Client: This site on a Pseudomonas DUF2513 domain-containing protein mixes acidic and basic side chains with exposed hydrophobic ones, mostly on helices. How does an antibody Fv satisfy them all?

Target: MERSPDLLASILHYCVTGTSDWTLNMSVSELYNNLSVDKQQEWPEYLVAGHVWLLADAGFIEVESNGSVIVRVTWNGYEYLDGVKKRKALLNNPFLAHG

Starting Fv: VH: QVQLQESGPGLVKPSETLSLTCTVSGGSINDIDYYWGWIRQPPGKGLEWIGSIDYEGNTNYNPSLKSRVTISVDTSKNQFSLKMNSMTAADTAVYYCARMSDYYDSSRGDYSVPYFDYWGQGTLVTVSS VL: QSALTQPPSVSGAPGQRVAISCTGSSANIGASNDVHWYQQLPRTAPKLLIYGTSRRASGVPDRFSGSQSGTSASLVITGLQPEDEADYFCQSLDYSLEAMVFGTGTKVTVL

The predicted pose of the binder on its target:
């Protein structure tokens, strides 16, 4: 079972969207239920839960309740997501990739 | 399930501006996973990519059309729009909106070329005097 | 001069195999860019068929397959069915044109 960079980025994006006053209170089940149907078909809930643990291990998010509740995105989590955004912007507009 | 619907006038006079809106339902435009594109197809001919926009408003335009094209996004309405100035008879086409997707390719360590996984039904725009 | 060139038409009897070529250059397919394929049934919007060169979109039968080599790509339909009669377009990224590009299109006729 391999890490999915797409799923890592998707989880972080939903966490940032749900952050209020630099915190959030999002269970893994709530995050999964907010995914569109096509994403739920690609990524079953156990895979989402596993990637939440990977993000916590990497220090990109903080979790409570034995990893079942996400309580904030860390500085490193924001940096990771920003890096994904920049890379995708370069792929979508390769002319900006001057270097 | 995600659905896209084009709306706007079907007839535009020469030299005037085309304005089209795409409404997205069953999914959110505010999503890092996707881009939102416009494609056109002259009757009986092939497909031409016009441009794309992400949820943050970053645009990418076909250089052949860039001087007269503007694409915008309104995440609060879950819509994105196309404006094309100085329309001529050569711009008569079916205009499609589409969701653009990519994936991370672990064998290359990078993202794929984007593709168009959901399309609107298309709207015919005729440029006629 | 189109960046991605396809034969204008191919035909086959039901059950036969047809292949559609997508001929590019070092500026697109030859730069190791993925090739995607779309099916356009008469009077309808295009529909994603193959992405990432060889990955089938959801609901696409396994008689459709894709590949690429060098500066060209190929879509193969085995066990040709009457409902496969459509236009087929390849698509990739072209670094010279700085654009997403579609192939010239191929009409598949089922005899």

Consultant: We can compare mutations against the parent, meaning the best design so far, numbering each chain sequentially. Every structure and binding outcome here is a computed prediction, not a measurement.

Client: The first trial puts leucine in place of heavy Tyr104 and valine in place of light Glu98. The tyrosine lies against target Pro5, its backbone hydrogen-bonding to Asp6, while the glutamate touches target Phe95.

Consultant: Predicted affinity falls sharply, so the parent stays. No reliable pose emerges, and neither mutation can be singled out.

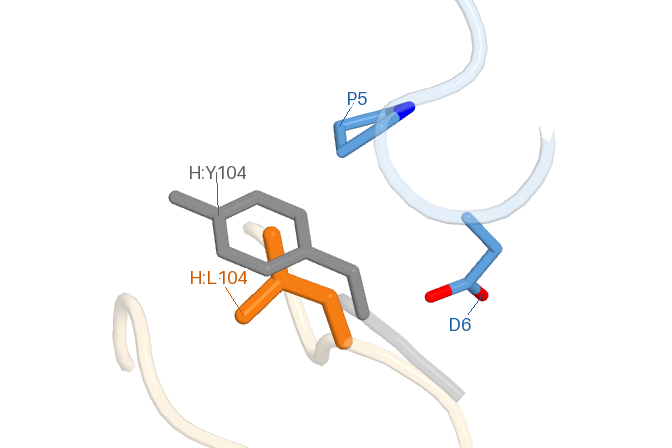
Leucine in place of heavy Tyr104 near target Pro5 and Asp6, with the old side chain gray, the new one orange and target residues blue. Only one of the repeated predictions is pictured each time, with dashes for its possible hydrogen bonds; a bond that most other predictions lack is treated as absent in the text.

Client: What about glutamate in place of heavy Tyr104, alone?

Consultant: It is expected to be a much weaker binder and is dropped. The pose is again uncertain, but losing a ring against target Pro5 and bringing negative charge near Asp6 could both hurt.

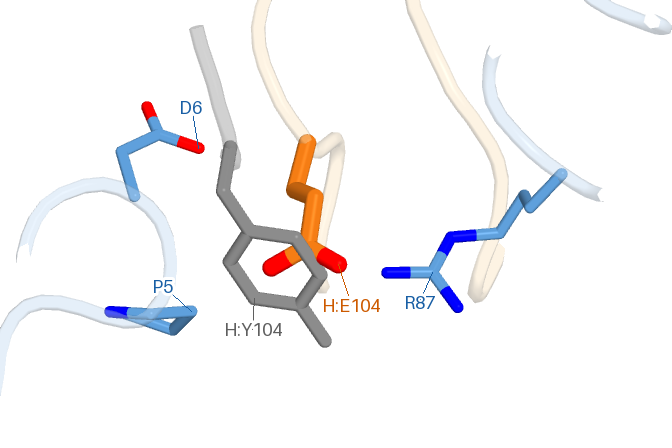
Glutamate in place of heavy Tyr104, with target Pro5, Asp6 and Arg87.

Client: And alanine in place of heavy Asp110, which forms a salt bridge with target Arg87?

Consultant: Computed binding holds about level, and the parent stands. Alanine makes no lasting contact, and the bridges from heavy Asp31 and Asp33 to target Lys39 also disappear. These charge pairs apparently contribute little, perhaps because water competes for them.

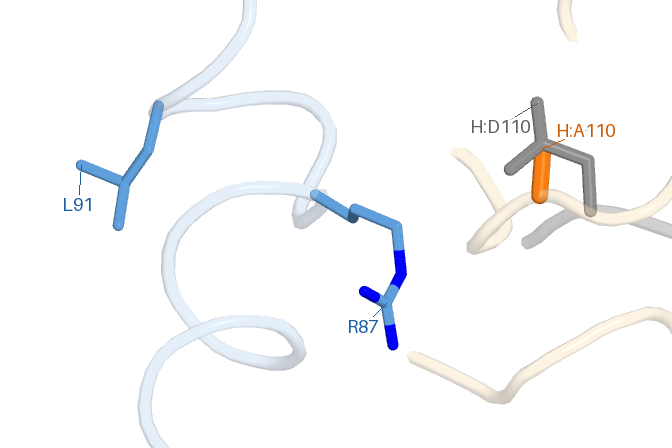
Alanine in place of heavy Asp110, with target Arg87 and Leu91.

Client: Suppose leucine in place of heavy Tyr104 comes with tryptophan in place of heavy Tyr111, which rests against target Arg87, Lys88 and Leu91.

Consultant: That scores far below the parent and is discarded, with no trustworthy pose. Every variant lacking Tyr104 fares badly, suggesting its ring matters, though leucine is never tested alone.

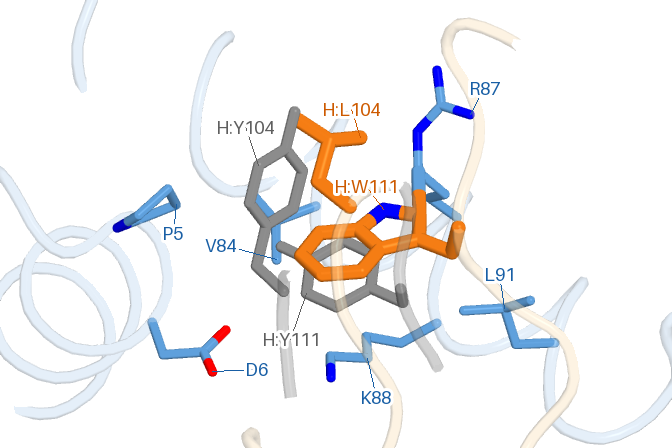
Tryptophan in place of heavy Tyr111 and leucine in place of heavy Tyr104, with target Pro5, Asp6, Arg87, Lys88 and Leu91.

Client: Next come asparagine in place of heavy Asp102 and arginine in place of light Met100. The aspartate pairs with target Lys88 but sits near Asp6; the methionine only grazes target Leu91.

Consultant: Predicted affinity rises, making this the parent. Asparagine hydrogen-bonds to Lys88, and arginine to the backbone of target Leu91 and Asn92. Removing repulsion and reaching backbone carbonyls could each help, but their shares are unknown.

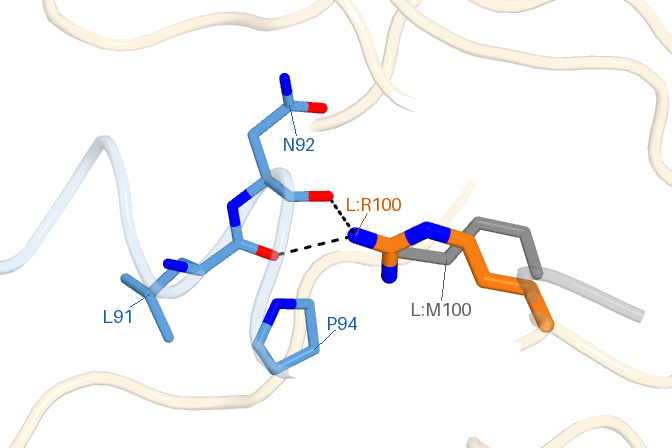
Arginine in place of light Met100, with target Leu91, Asn92 and Pro94.

Client: Now the heavy chain takes leucine in place of Asn102, asparagine in place of Tyr103 and glutamine in place of Asp110, with tryptophan in place of light Asp94. Asn102 and Asp110 bond to target Lys88 and Arg87; Tyr103 and Asp94 skim target Asp6 and Phe95.

Consultant: Computed binding goes down steeply, so none is kept. Tryptophan meets target Pro94, but both bonds vanish and light Leu93 leaves Pro94. Lost polar pairing and a shifted fit may contribute, with no single culprit identifiable.

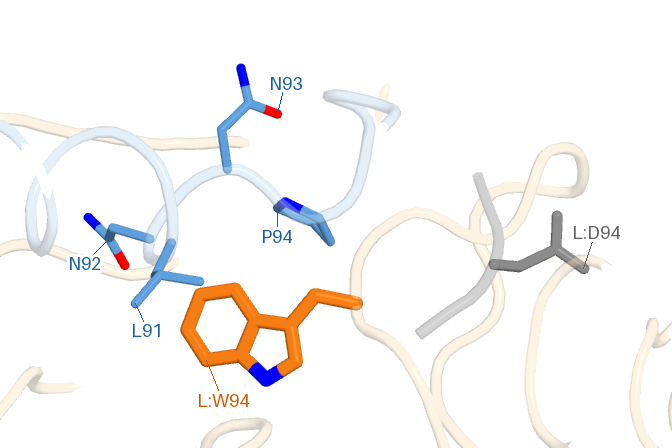
Tryptophan in place of light Asp94, with the old binder laid onto the new pose, beside target Leu91, Asn92, Asn93 and Pro94.

Client: How about asparagine in place of heavy Asp33, which hydrogen-bonds to target Ser10 and forms a salt bridge with Lys39?

Consultant: This is predicted to improve binding and becomes the parent. The Ser10 bond survives, the bridge goes, and heavy Gly26 gains a backbone bond to target Val37. With target Asp6 nearby, a neutral amide probably suits this spot better than an acid.

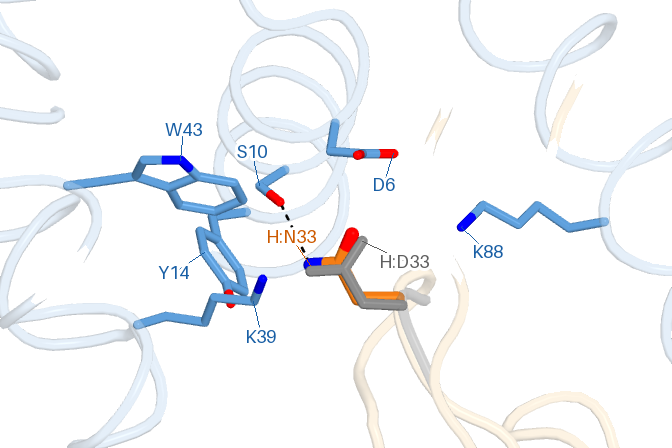
Asparagine in place of heavy Asp33, with target Asp6, Ser10, Lys39 and Lys88.

Client: Take these heavy mutations together: tyrosine in place of Asn30, serine in place of Thr59, tyrosine in place of Ser106 and aspartate in place of Tyr111. Asn30's backbone bonds to target His13, Thr59 brushes Asn92 and Asn93, Ser106 has no stable partner, and Tyr111 covers Arg87, Lys88 and Leu91.

Consultant: The combination scores above the parent and replaces it. Tyr30 lies against His13, while Ser59 remains marginal. Tyr106 reaches target Glu2, Arg3 and Pro5, hydrogen-bonding to Arg3's backbone. Asp111 forms a salt bridge with Arg87 and still touches Leu91. Wider coverage and charge pairing are plausible reasons, though neither is isolated.

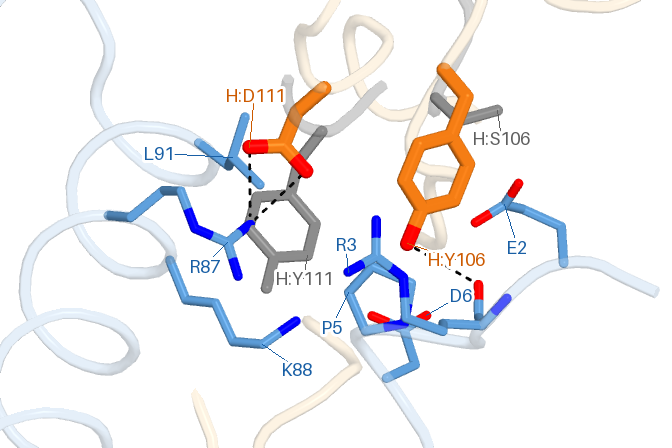
Aspartate in place of heavy Tyr111 and tyrosine in place of heavy Ser106, with target Glu2, Arg3, Pro5, Arg87 and Leu91.

Client: What does phenylalanine do in place of light Tyr95, which leans on target Phe95?

Consultant: Predicted affinity barely moves, and tyrosine stays. The ring contact persists, so the hydroxyl seems dispensable.

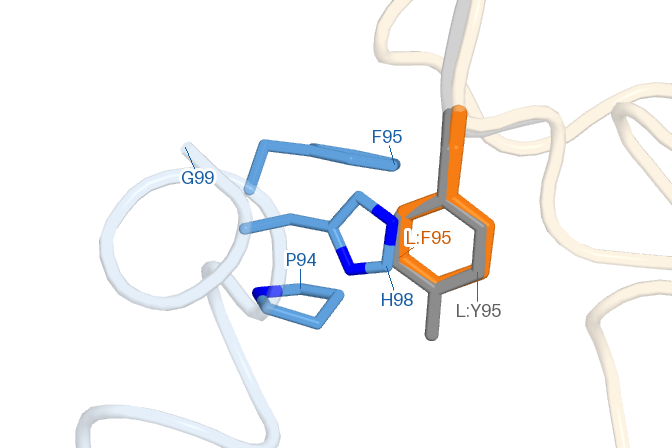
Phenylalanine in place of light Tyr95, with target Pro94, Phe95 and His98.

Client: And serine in place of heavy Tyr30, the ring against target His13?

Consultant: It scores level with the parent, which is retained. Serine hardly reaches His13, suggesting that this ring contributes little to the earlier gain.

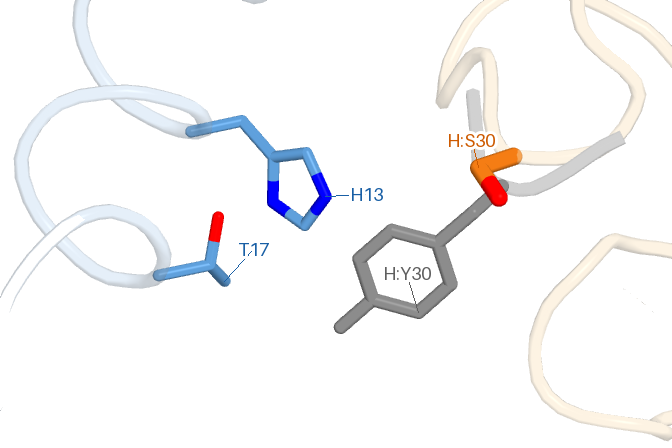
Serine in place of heavy Tyr30, with target His13 and Thr17.

Client: Another heavy set has glycine in place of Tyr30, histidine in place of Tyr35, glycine in place of Asp111 and valine in place of Pro114. Tyr30 meets target His13. Tyr35 bonds to target Lys88's backbone and touches Lys88, Leu91 and Asn92. Asp111 pairs with Arg87 and, like Pro114, contacts Leu91.

Consultant: It is expected to be a weaker binder and is set aside. Histidine keeps the backbone bond but loses Leu91, valine retains Leu91, and both glycines make only glancing contact. The missing Arg87 bridge, thinner packing or floppier loops could be responsible.

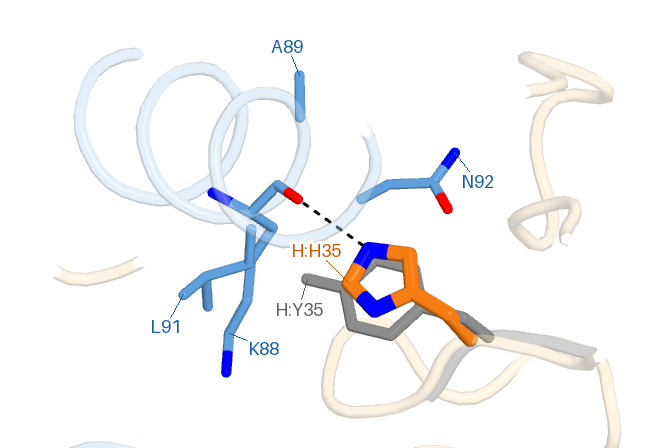
Histidine in place of heavy Tyr35, with target Lys88, Leu91 and Asn92.

Client: What of leucine in place of heavy Ile32, nestled against target Ala9, His13 and Lys88?

Consultant: Computed binding is essentially unchanged, so isoleucine remains. Leucine touches the same residues, and heavy Tyr55 gains a hydrogen bond to His13. Either aliphatic shape seems to fit.

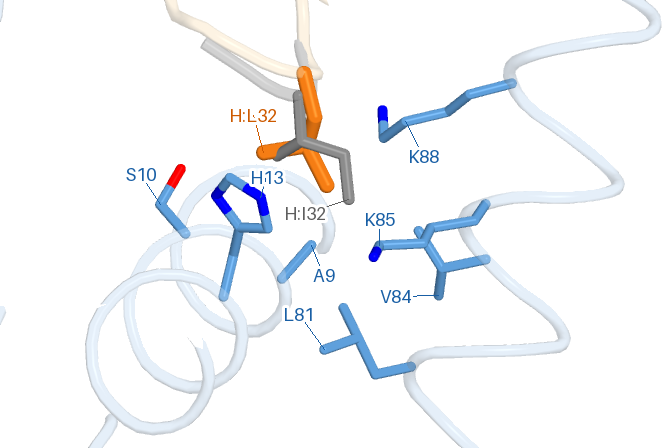
Leucine in place of heavy Ile32, with target Ala9, His13 and Lys88.

Client: And methionine in place of light Leu93, which sits against target Pro94?

Consultant: There is no clear predicted change, and the parent carries on. Methionine touches both Pro94 and target Phe95, perhaps with its flexibility offsetting the added reach.

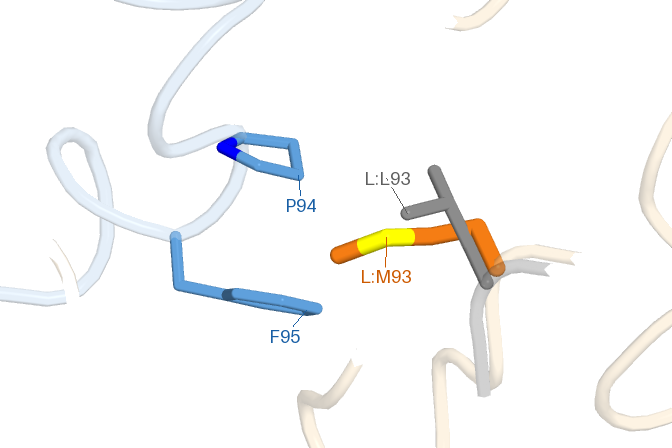
Methionine in place of light Leu93, with target Pro94 and Phe95.

Client: Consider aspartate in place of heavy Tyr34, which now lies along target Lys39 and hydrogen-bonds to it.

Consultant: Predicted affinity rises, and this becomes the parent. Aspartate forms a salt bridge with Lys39, while heavy Gly26, Tyr30 and Asp31 regain hydrogen bonds to target Val37, His13 and Tyr14. The acid probably serves the lysine better here than at position 33, and may help the loop settle.

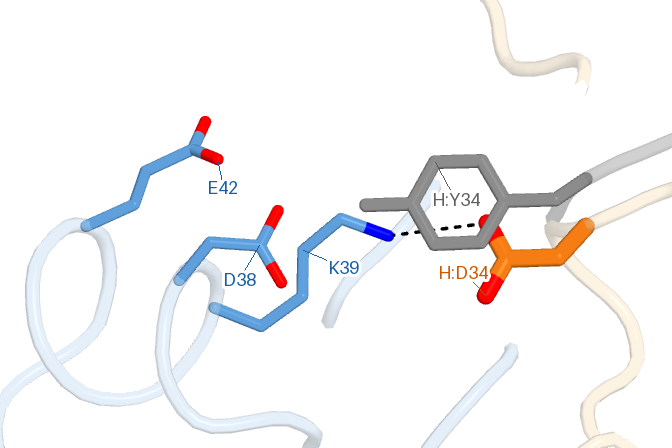
Aspartate in place of heavy Tyr34, with target Asp38, Lys39 and Glu42.

Client: What about tryptophan in place of heavy Tyr55, which presses against target His13?

Consultant: It scores about even, so tyrosine stays. The larger ring still meets His13, but the bonds from heavy Tyr30 to His13 and heavy Asn33 to target Ser10 are lost. Extra bulk apparently brings no net benefit.

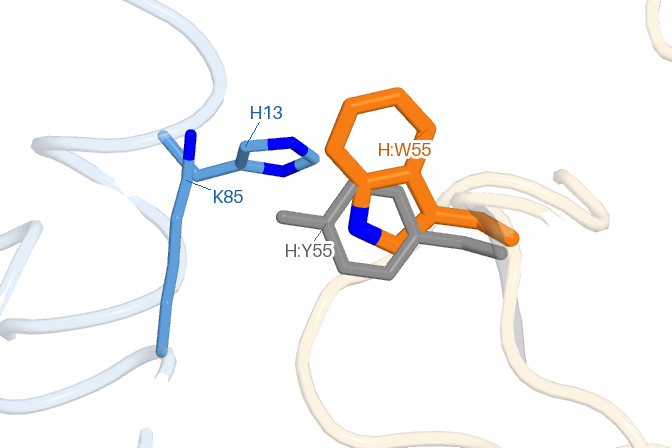
Tryptophan in place of heavy Tyr55, with target His13 and Lys85.

Client: Which design comes out best overall?

Consultant: The one carrying heavy Tyr30, Asn33, Asp34, Ser59, Asn102, Tyr106 and Asp111, plus light Arg100. It is expected to be a far stronger binder than the starting Fv, with a confidently modelled interface.

Final Fv: VH: QVQLQESGPGLVKPSETLSLTCTVSGGSIYDINDYWGWIRQPPGKGLEWIGSIDYEGNSNYNPSLKSRVTISVDTSKNQFSLKMNSMTAADTAVYYCARMSNYYDYSRGDDSVPYFDYWGQGTLVTVSS VL: QSALTQPPSVSGAPGQRVAISCTGSSANIGASNDVHWYQQLPRTAPKLLIYGTSRRASGVPDRFSGSQSGTSASLVITGLQPEDEADYFCQSLDYSLEARVFGTGTKVTVL

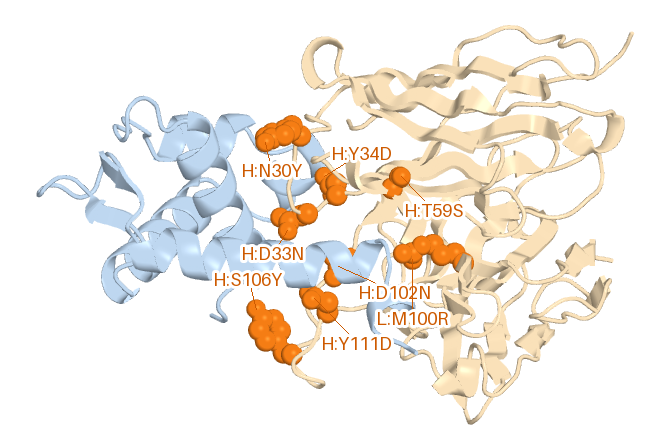
The whole final complex, with the target pale blue, the binder pale orange and side chains that differ from the start as orange spheres.

Client: So what does this target want from a binder?

Consultant: The predictions favor carefully placed charge: an acid at heavy 34 for target Lys39, and a neutral amide at heavy 33 between target Asp6, Ser10 and Lys88. Heavy Asn102, Tyr106 and Asp111 and light Arg100 also look useful, though they are supported only in combinations.

For packing, they favor tyrosine at heavy 104 against target Pro5, an aliphatic residue at heavy 32 by target Ala9 and His13, and hydrophobic side chains at light 93 and 95 for target Pro94 and Phe95. Heavy Tyr35 and Asn60, along with light Arg100, supply hydrogen bonds to the target's backbone at Lys88, Leu91 and Asn92.

They argue against replacing heavy Tyr104, crowding acids around target Asp6, or stripping several contacts from target Arg87, Lys88 and Leu91 at once. Larger rings against target His13 bring no clear predicted gain.